A lone proline sits in a loop at this binding site, next to a helical surface rich in leucine and alanine. The target is serine/threonine-protein phosphatase 6 regulatory ankyrin repeat subunit A from Geodia barretti, possibly just one domain of it. The binder is a 64-residue minibinder with two helices. Every structure and binding effect here comes from computation, with no experiment behind it.

Target: MQLLVSRGGATNLADNMGRTPLMMAAYFGHTNVIDLLMSRLSLPVEKLDLCHVDQQDNTALHLACLQSHEDCAMAILEKCSDEVIQMANSDQKTPLHISSKTGLVRVVQELVQRGADLNARDCDDNYPALCCAPNLHVAECLDSILQAMLGQKGIAL

Starting binder: SRPERLRELLREFEEVNRKQMATAREYAENGKGEEDLREYERKNREYVAQIYDIRKQLVETILQ

Backbone model:
């Protein structure tokens, strides 16, 4: 007897692009779906699902940040482990790199508070501070990251 | 000193950021047609490059 949850079944749950339903909700900005899916998971399973990556090594947190879905990213951050915060995708970009580029100020501030690596370098050799968006929230995201870097070095301005 | 250099770089950043925002505001209020869009995009790319360079100097100065 063959179970419905075969290797093909698990692959279908993570779609043809390697994305689980949670990752799809993060990609499309469906915060209520994120909340629903995470509220149904027991603690250990819930955290493992947030570590899952797609074909480009993006977690759900990466996808929410890439698509500028700040509320989704914040909902994921509430439940995710510190490991997820530090995970780099195939471009070596952490969630801090991406949220800085897309200008997600609340996400940047939360990641910095949670101890995100301020010195991680992506494939272009850029620190997160060098990824900050050129408009709307540039000063605010950059200020949050720079203040944390100054604090780590003990520099007062 | 390092704090003085950092303060100087921050002033430069704020000035370029102010110019970038003023350029965006001018286009939003008065921009018409493709020529104005291309001029805005050209100026904005120059400000983006300047901001990146200032950010790089800030980070490098902090990490000395």
């Amino acid at each position: 007897m063959q179970l419905l949850v075969s290797r093909g079944g698990a692959t279908n749950l993570a779609d043809n692009m390697g994305r689980t339903p949670l990752m799809m909700a993060a990609y499309f900005g469906h915060t209520n779906v994120i909340d629903l899916l995470m509220s149904r998971l027991s603690l250990p399973v819930e955290k493992l699902d947030l570590c899952h990556v797609d074909q480009q090594d993006n977690t759900a947190l990466h996808l929410a940040c890439l698509q500028s879905h700040e509320d989704c990213a914040m909902a994921i951050l509430e439940k995710c482990s510190d490991e997820v915060i530090q995970m780099a995708n195939s471009d070596q970009k952490t969630p801090l790199h991406i949220s800085s580029k897309t200008g997600l100020v609340r996400v940047v501030q939360e990641l910095v508070q949670r101890g995100a690596d301020l010195n991680a370098r992506d494939c272009d050799d850029n620190y997160p501070a060098l990824c900050c968006a050129p408009n709307l929230h540039v000063a605010e995201c950059l200020d949050s990251i720079l203040q944390a870097m100054l604090g780590q070095k003990g520099i007062a301005l | 000193s390092r704090p003085e250099r950092l303060r100087e770089l921050l002033r430069e950043f704020e000035e370029v950021n102010r110019k970038q925002m003023a350029t965006a505001r001018e286009y939003a209020e008065n921009g018409k047609g493709e020529e104005d869009l291309r001029e805005y995009e050209r100026k904005n790319r120059e400000y983006v490059a300047q901001i990146y360079d200032i950010r790089k100097q800030l980070v490098e100065t902090i990490l000395q």

Each design mutates the incumbent, the best binder so far, and is compared with it. Residues numbered up to 64 are the binder's, and those above 100 are the target's.

## Design 1: Met21

Met21, on the binder's first helix, has no stable contact with the target. Hypothetically, would Met21 to Ile make binding worse or better?

Prediction: neither. Isoleucine finds no lasting partner either, so trading one hydrophobic side chain for another probably goes unnoticed. The starting binder remains the incumbent.

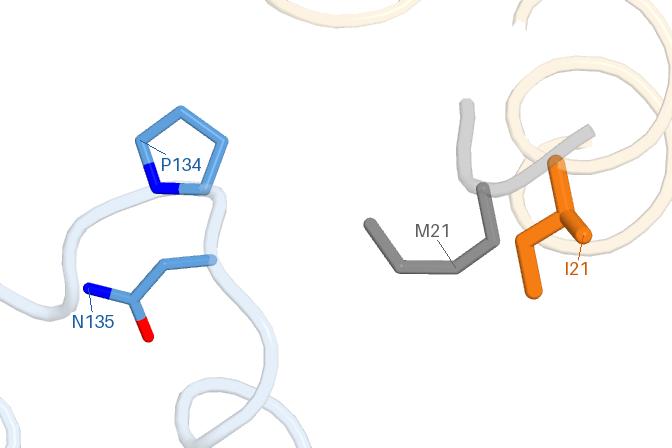
Met21 to Ile, with the old side chain in gray, the new one in orange, and target residues Pro134 and Asn135 in blue. Throughout, dashed lines are the polar contacts of just the one model drawn; the text counts only contacts that most of the models share.

## Design 2: Arg11

Arg11, also on the first helix, makes no regular contact with the target. What's the call on Arg11 to Ala: keep, cut or indifferent?

Prediction: indifferent; binding is flat. Alanine also stays clear of the target, suggesting that this arginine's length and charge contribute little. The incumbent stays.

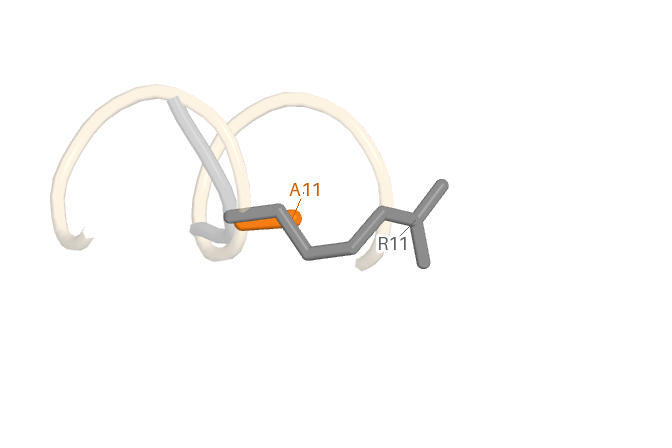
Arg11 to Ala, with no target residue near enough to draw.

## Design 3: Gln20

Gln20, on the first helix, grazes the target's loop proline, Pro134. Does Gln20 to Asn weaken or strengthen binding?

Prediction: neither; it holds steady. The shorter amide also just brushes Pro134, and apparently neither side chain gets much purchase on the loop. The mutation is set aside.

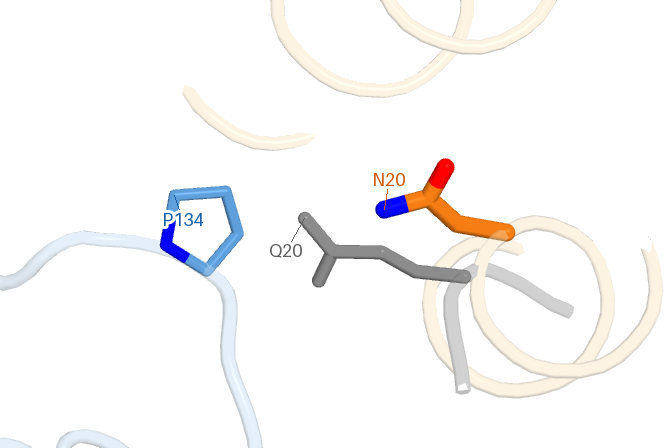
Gln20 to Asn beside target Pro134.

## Design 4: Arg2 and Tyr52

Arg2, at the start of the first helix, rests on the target's Ile155. Tyr52, on the second helix, hydrogen bonds to Asn126. Would Arg2 to Lys with Tyr52 to Ser leave the binder worse or better?

Prediction: worse, and both are dropped. The complex has no reliable predicted arrangement. Lysine preserves the charge while serine gives up a whole ring, making position 52 the likelier cause, though the pair cannot be separated.

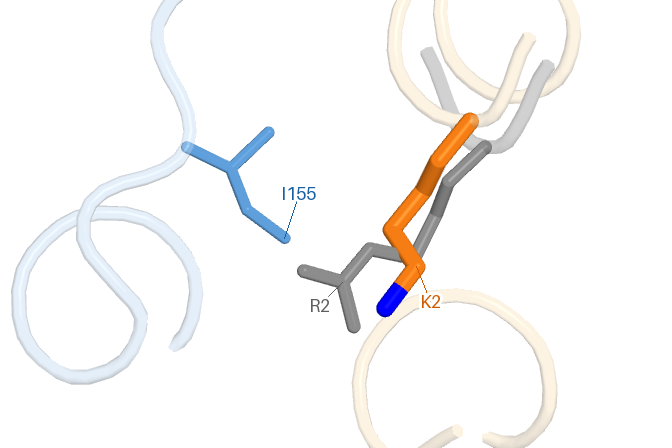
Arg2 to Lys beside target Ile155.

## Design 5: Arg55 and Lys56

On the second helix, Arg55 hydrogen bonds to the backbone of the target's Cys132 and lies against Cys132 and Leu142. Lys56 skims Leu130. Keep, cut or shrug at Arg55 to Pro with Lys56 to Asp?

Prediction: cut; binding worsens. How the variant would sit is uncertain. Proline tends to break helices, and aspartate brings a negative charge near a leucine, so either could be responsible.

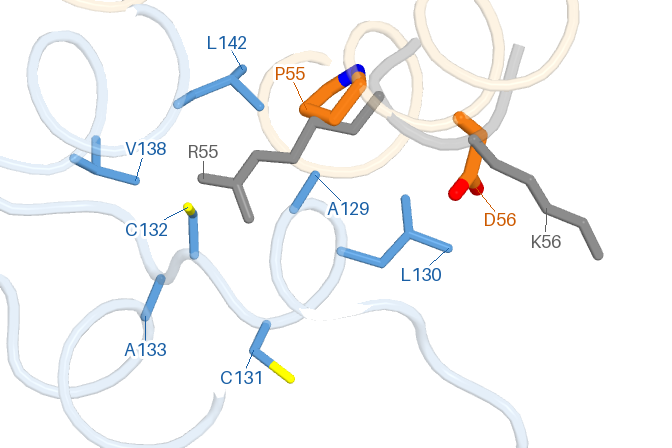
Arg55 to Pro and Lys56 to Asp near target Leu130, Cys132 and Leu142.

## Design 6: Arg2 and Leu63

Arg2 leans on Ile155, while Leu63, at the end of the second helix, meets the target's Tyr127 and Met149. Does Arg2 to Phe with Leu63 to Ile weaken or strengthen binding?

Prediction: it weakens, and the incumbent stands. No trustworthy binding geometry emerges. Both new side chains are hydrophobic, like their would-be partners, so shape may be the problem, but the contacts cannot settle it.

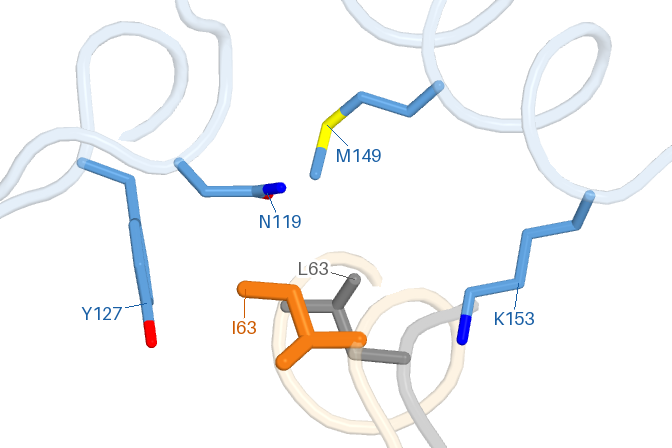
Leu63 to Ile near target Tyr127 and Met149.

## Design 7: Leu10 and Ile62

Leu10, on the first helix, lightly touches the target's Leu157. Ile62, late in the second, nestles against Met149 and Leu150. Would binding be worse or better after Leu10 to Tyr with Ile62 to Gln?

Prediction: much worse, so neither is kept. The binder's placement becomes doubtful. A polar amide plausibly suits the greasy Met149 and Leu150 poorly, and the larger tyrosine could add crowding.

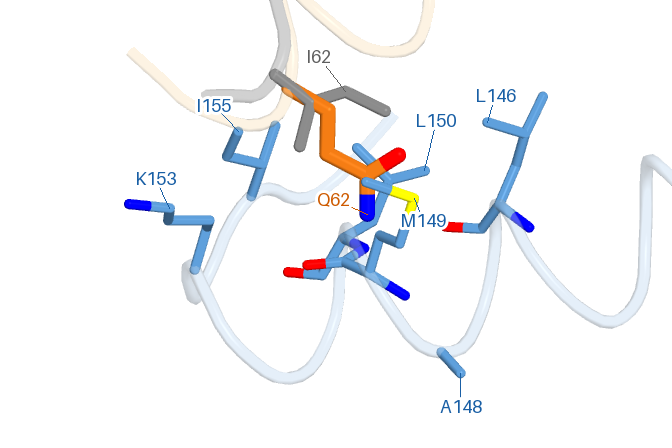
Ile62 to Gln, laid onto the earlier design's pose, near target Leu146, Met149 and Leu150.

## Design 8: Tyr52

Tyr52 hydrogen bonds to the target's Asn126. What's the verdict on Tyr52 to Phe, which removes just the hydroxyl: keep, cut or indifferent?

Prediction: keep; binding improves, giving a new incumbent. The hydrogen bond disappears and the ring settles against Pro134. Elsewhere, Arg55 gains a hydrogen bond to the backbone of Leu130, and the binder's Leu58 meets Leu146. Shedding the hydroxyl seems to allow a snugger fit that is worth more than the lost bond.

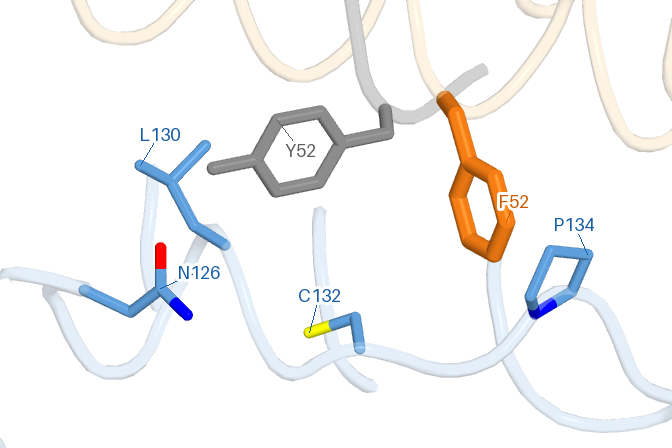
Tyr52 to Phe near target Asn126, Leu130 and Pro134.

## Design 9: Arg2 and Arg55

Arg2 still touches Ile155. Arg55 now hydrogen bonds to the backbones of Leu130 and Cys132, and presses against both and Leu142. Does Arg2 to Glu with Arg55 to Gln weaken or strengthen binding?

Prediction: it weakens sharply, and both are discarded. No dependable pose is found. Glutamine may be too short for arginine's bonds and too polar to compensate against the leucines. The charge reversal at position 2 could also matter.

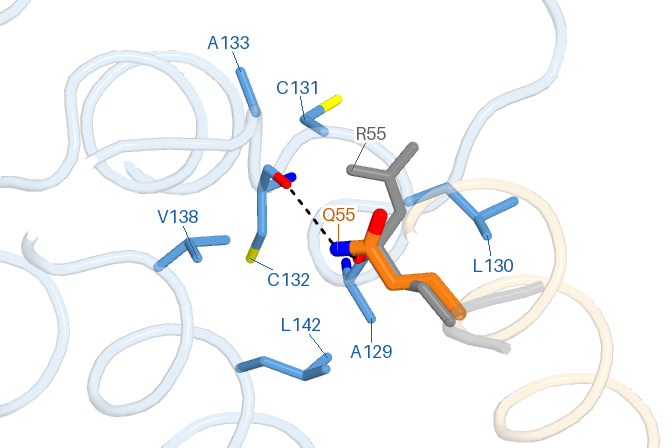
Arg55 to Gln near target Leu130, Cys132 and Leu142.

## Design 10: Asn17 and Lys56

Asn17, midway along the first helix, brushes the target's Val138 and Ala139, and Lys56 grazes Leu130. Would Asn17 to Val with Lys56 to Phe make binding worse or better?

Prediction: far worse, leaving the incumbent in place. The model cannot position this binder with confidence. Hydrophobic side chains beside hydrophobic partners look sensible, and the contacts don't explain the loss.

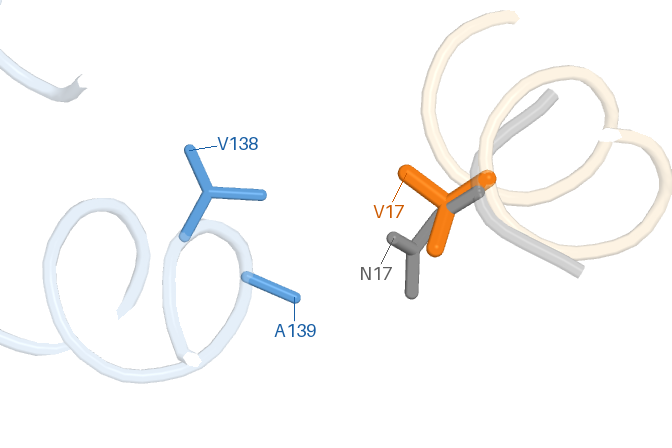
Asn17 to Val beside target Val138 and Ala139.

## Design 11: Phe52 and Ile62

Phe52 lies against the target's Pro134, and Ile62 against Met149 and Leu150. Keep, cut or shrug at Phe52 to Met with Ile62 to Ala?

Prediction: cut; binding falls steeply. The docking is again unreliable. One mutation swaps a rigid ring for a flexible chain and the other removes most of a side chain, so hydrophobic packing may suffer in both places.

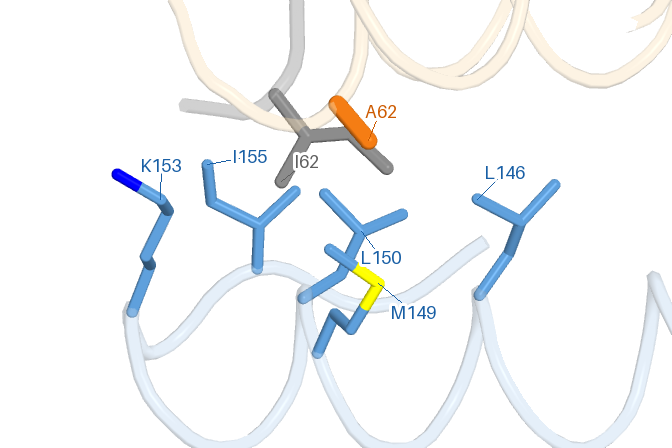
Ile62 to Ala near target Leu146, Met149 and Leu150.

## Design 12: Arg2 and Ile51

Arg2 rests on Ile155, and Ile51, on the second helix, touches Pro134. Does Arg2 to Val with Ile51 to Phe weaken or strengthen binding?

Prediction: it weakens, so the incumbent holds. Val2 hardly reaches Ile155, while Phe51 keeps the contact with Pro134. Lost reach at position 2 is a plausible cause, though the extra bulk at 51 may contribute.

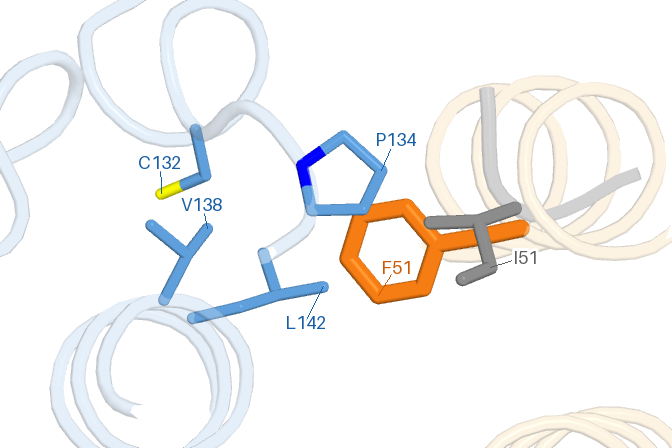
Ile51 to Phe near target Cys132, Pro134 and Val138.

## Design 13: Glu12 and Gln20

Glu12, on the first helix, has no persistent target contact, and Gln20 only skims Pro134. Would Glu12 to Gln with Gln20 to Arg make the binder worse or better?

Prediction: much better, and this becomes the incumbent. Arg20 lies against Pro134 and hydrogen bonds to the backbones of Pro134 and Asn135, while Ile51 loses its hold on the proline. Gln12 remains out of contact. Arginine's long reach and hydrogen bond donors suit a loop's exposed carbonyls and probably explain the gain, although neither mutation is tested alone.

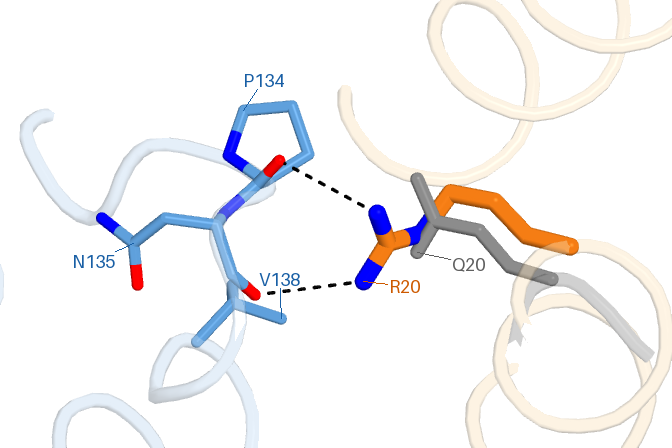
Gln20 to Arg beside target Pro134, Asn135 and Val138.

## Design 14: Arg20 and Arg55

Arg20 bonds to the target backbone at Pro134 and Asn135, and Arg55 does so at Leu130 and Cys132. What's the call on Arg20 to Val with Arg55 to His: keep, cut or indifferent?

Prediction: cut; binding worsens greatly. No convincing complex results. Valine's side chain cannot hydrogen bond, and histidine may offer neither arginine's reach nor a good fit against the leucines.

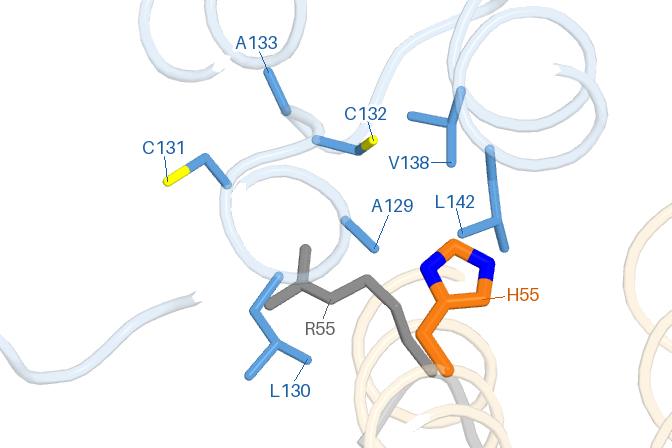
Arg55 to His near target Leu130, Cys132 and Leu142.

## Design 15: Met21 and Arg55

In the incumbent, Met21 just brushes the target's Leu136. Arg55 keeps its backbone bonds and its contacts with Leu130, Cys132 and Leu142. Does Met21 to Gln with Arg55 to Ile weaken or strengthen binding?

Prediction: it strengthens greatly, and both are carried forward. Ile55 gives up the hydrogen bonds and tucks against Ala129, Leu130, Ala133 and Leu142. Gln21 has no lasting contact.

The neighbors shift too. Arg20 adds a bond to the backbone of Ala133, and the binder's Val48 and Ile51 meet that alanine. Arg20 and Phe52 stop packing against Pro134, and Leu58 leaves Leu146. A compact hydrophobic side chain likely suits this alanine and leucine patch better than a charged one, though Gln21 may share the credit.

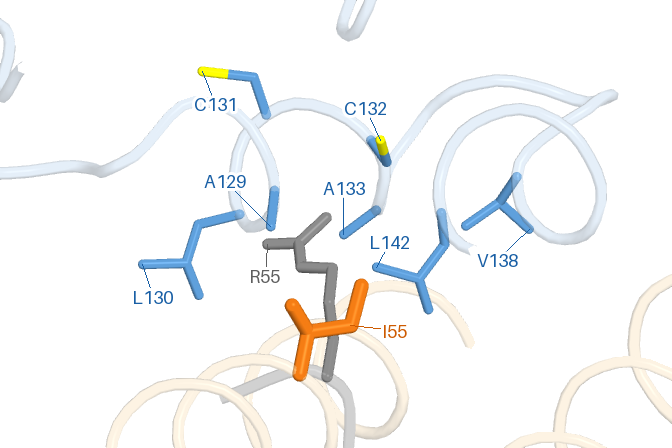
Arg55 to Ile among target Ala129, Leu130, Ala133 and Leu142.

## Design 16: Phe52 and Ile55

Phe52 now covers the target's Asn126, Leu130 and Ala133, next to Ile55 in its hydrophobic patch. Would Phe52 to Pro with Ile55 to Tyr make binding worse or better?

Prediction: far worse, and both are rejected. The binding mode becomes uncertain. Proline removes the aromatic ring and may kink the helix, while tyrosine could be too bulky for isoleucine's place.

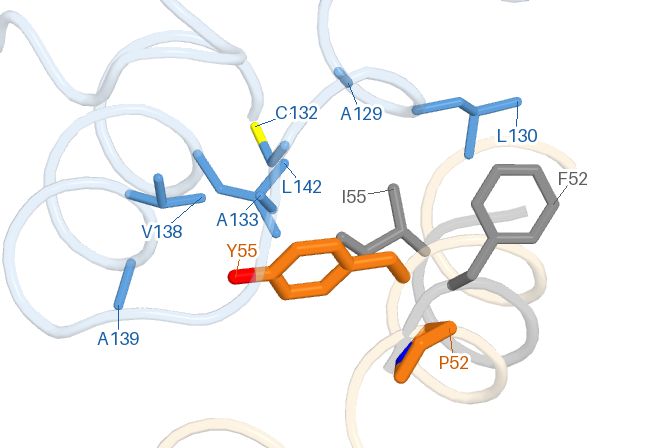
Ile55 to Tyr and Phe52 to Pro near target Leu130, Ala133 and Leu142.

## What this target wants

Design 15 is the overall best, with a confidently modelled interface and predicted binding far better than at the start. It carries Glu12 to Gln, Gln20 to Arg, Met21 to Gln, Tyr52 to Phe and Arg55 to Ile.

Final binder: SRPERLRELLRQFEEVNRKRQATAREYAENGKGEEDLREYERKNREYVAQIFDIIKQLVETILQ

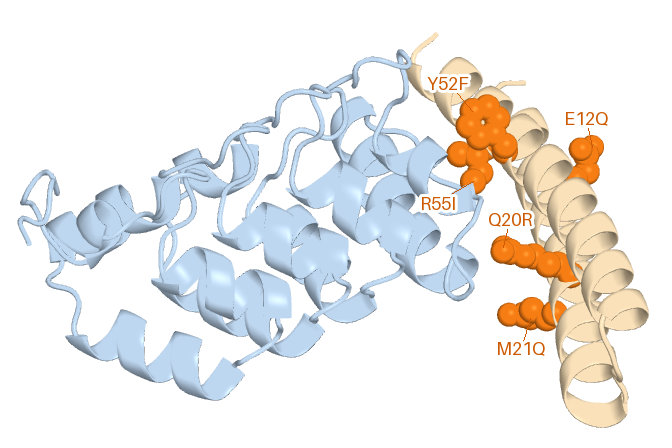
The final complex, with the target in pale blue, the binder in pale orange and the side chains that differ from the start as orange spheres.

The predictions favor a mostly hydrophobic second helix. Compact Ile55 fills the patch of Ala129, Leu130, Ala133 and Leu142, flanked by Val48, Ile51, Lys56 and Phe52, where the plain ring beats tyrosine. Farther along, Val59, Ile62 and Leu63 gather around the target's Met149, also reaching Tyr127, Leu150 and Lys153.

On the first helix, they favor a long hydrogen bond donor, Arg20, for the target backbone from Ala133 to Asn135. Phe13 covers Val138, Ala139 and Leu142, while Arg2 and Leu6 rest on Ile155. Positions 11, 12 and 21 lack steady contacts and look less constrained.

The predictions argue against proline in the second helix, losing the ring at 52, glutamine, histidine or tyrosine at 55, a small or polar residue at 62, and replacing Arg2 or Arg20. Each warning comes from paired mutations, so the blame on any one position is tentative.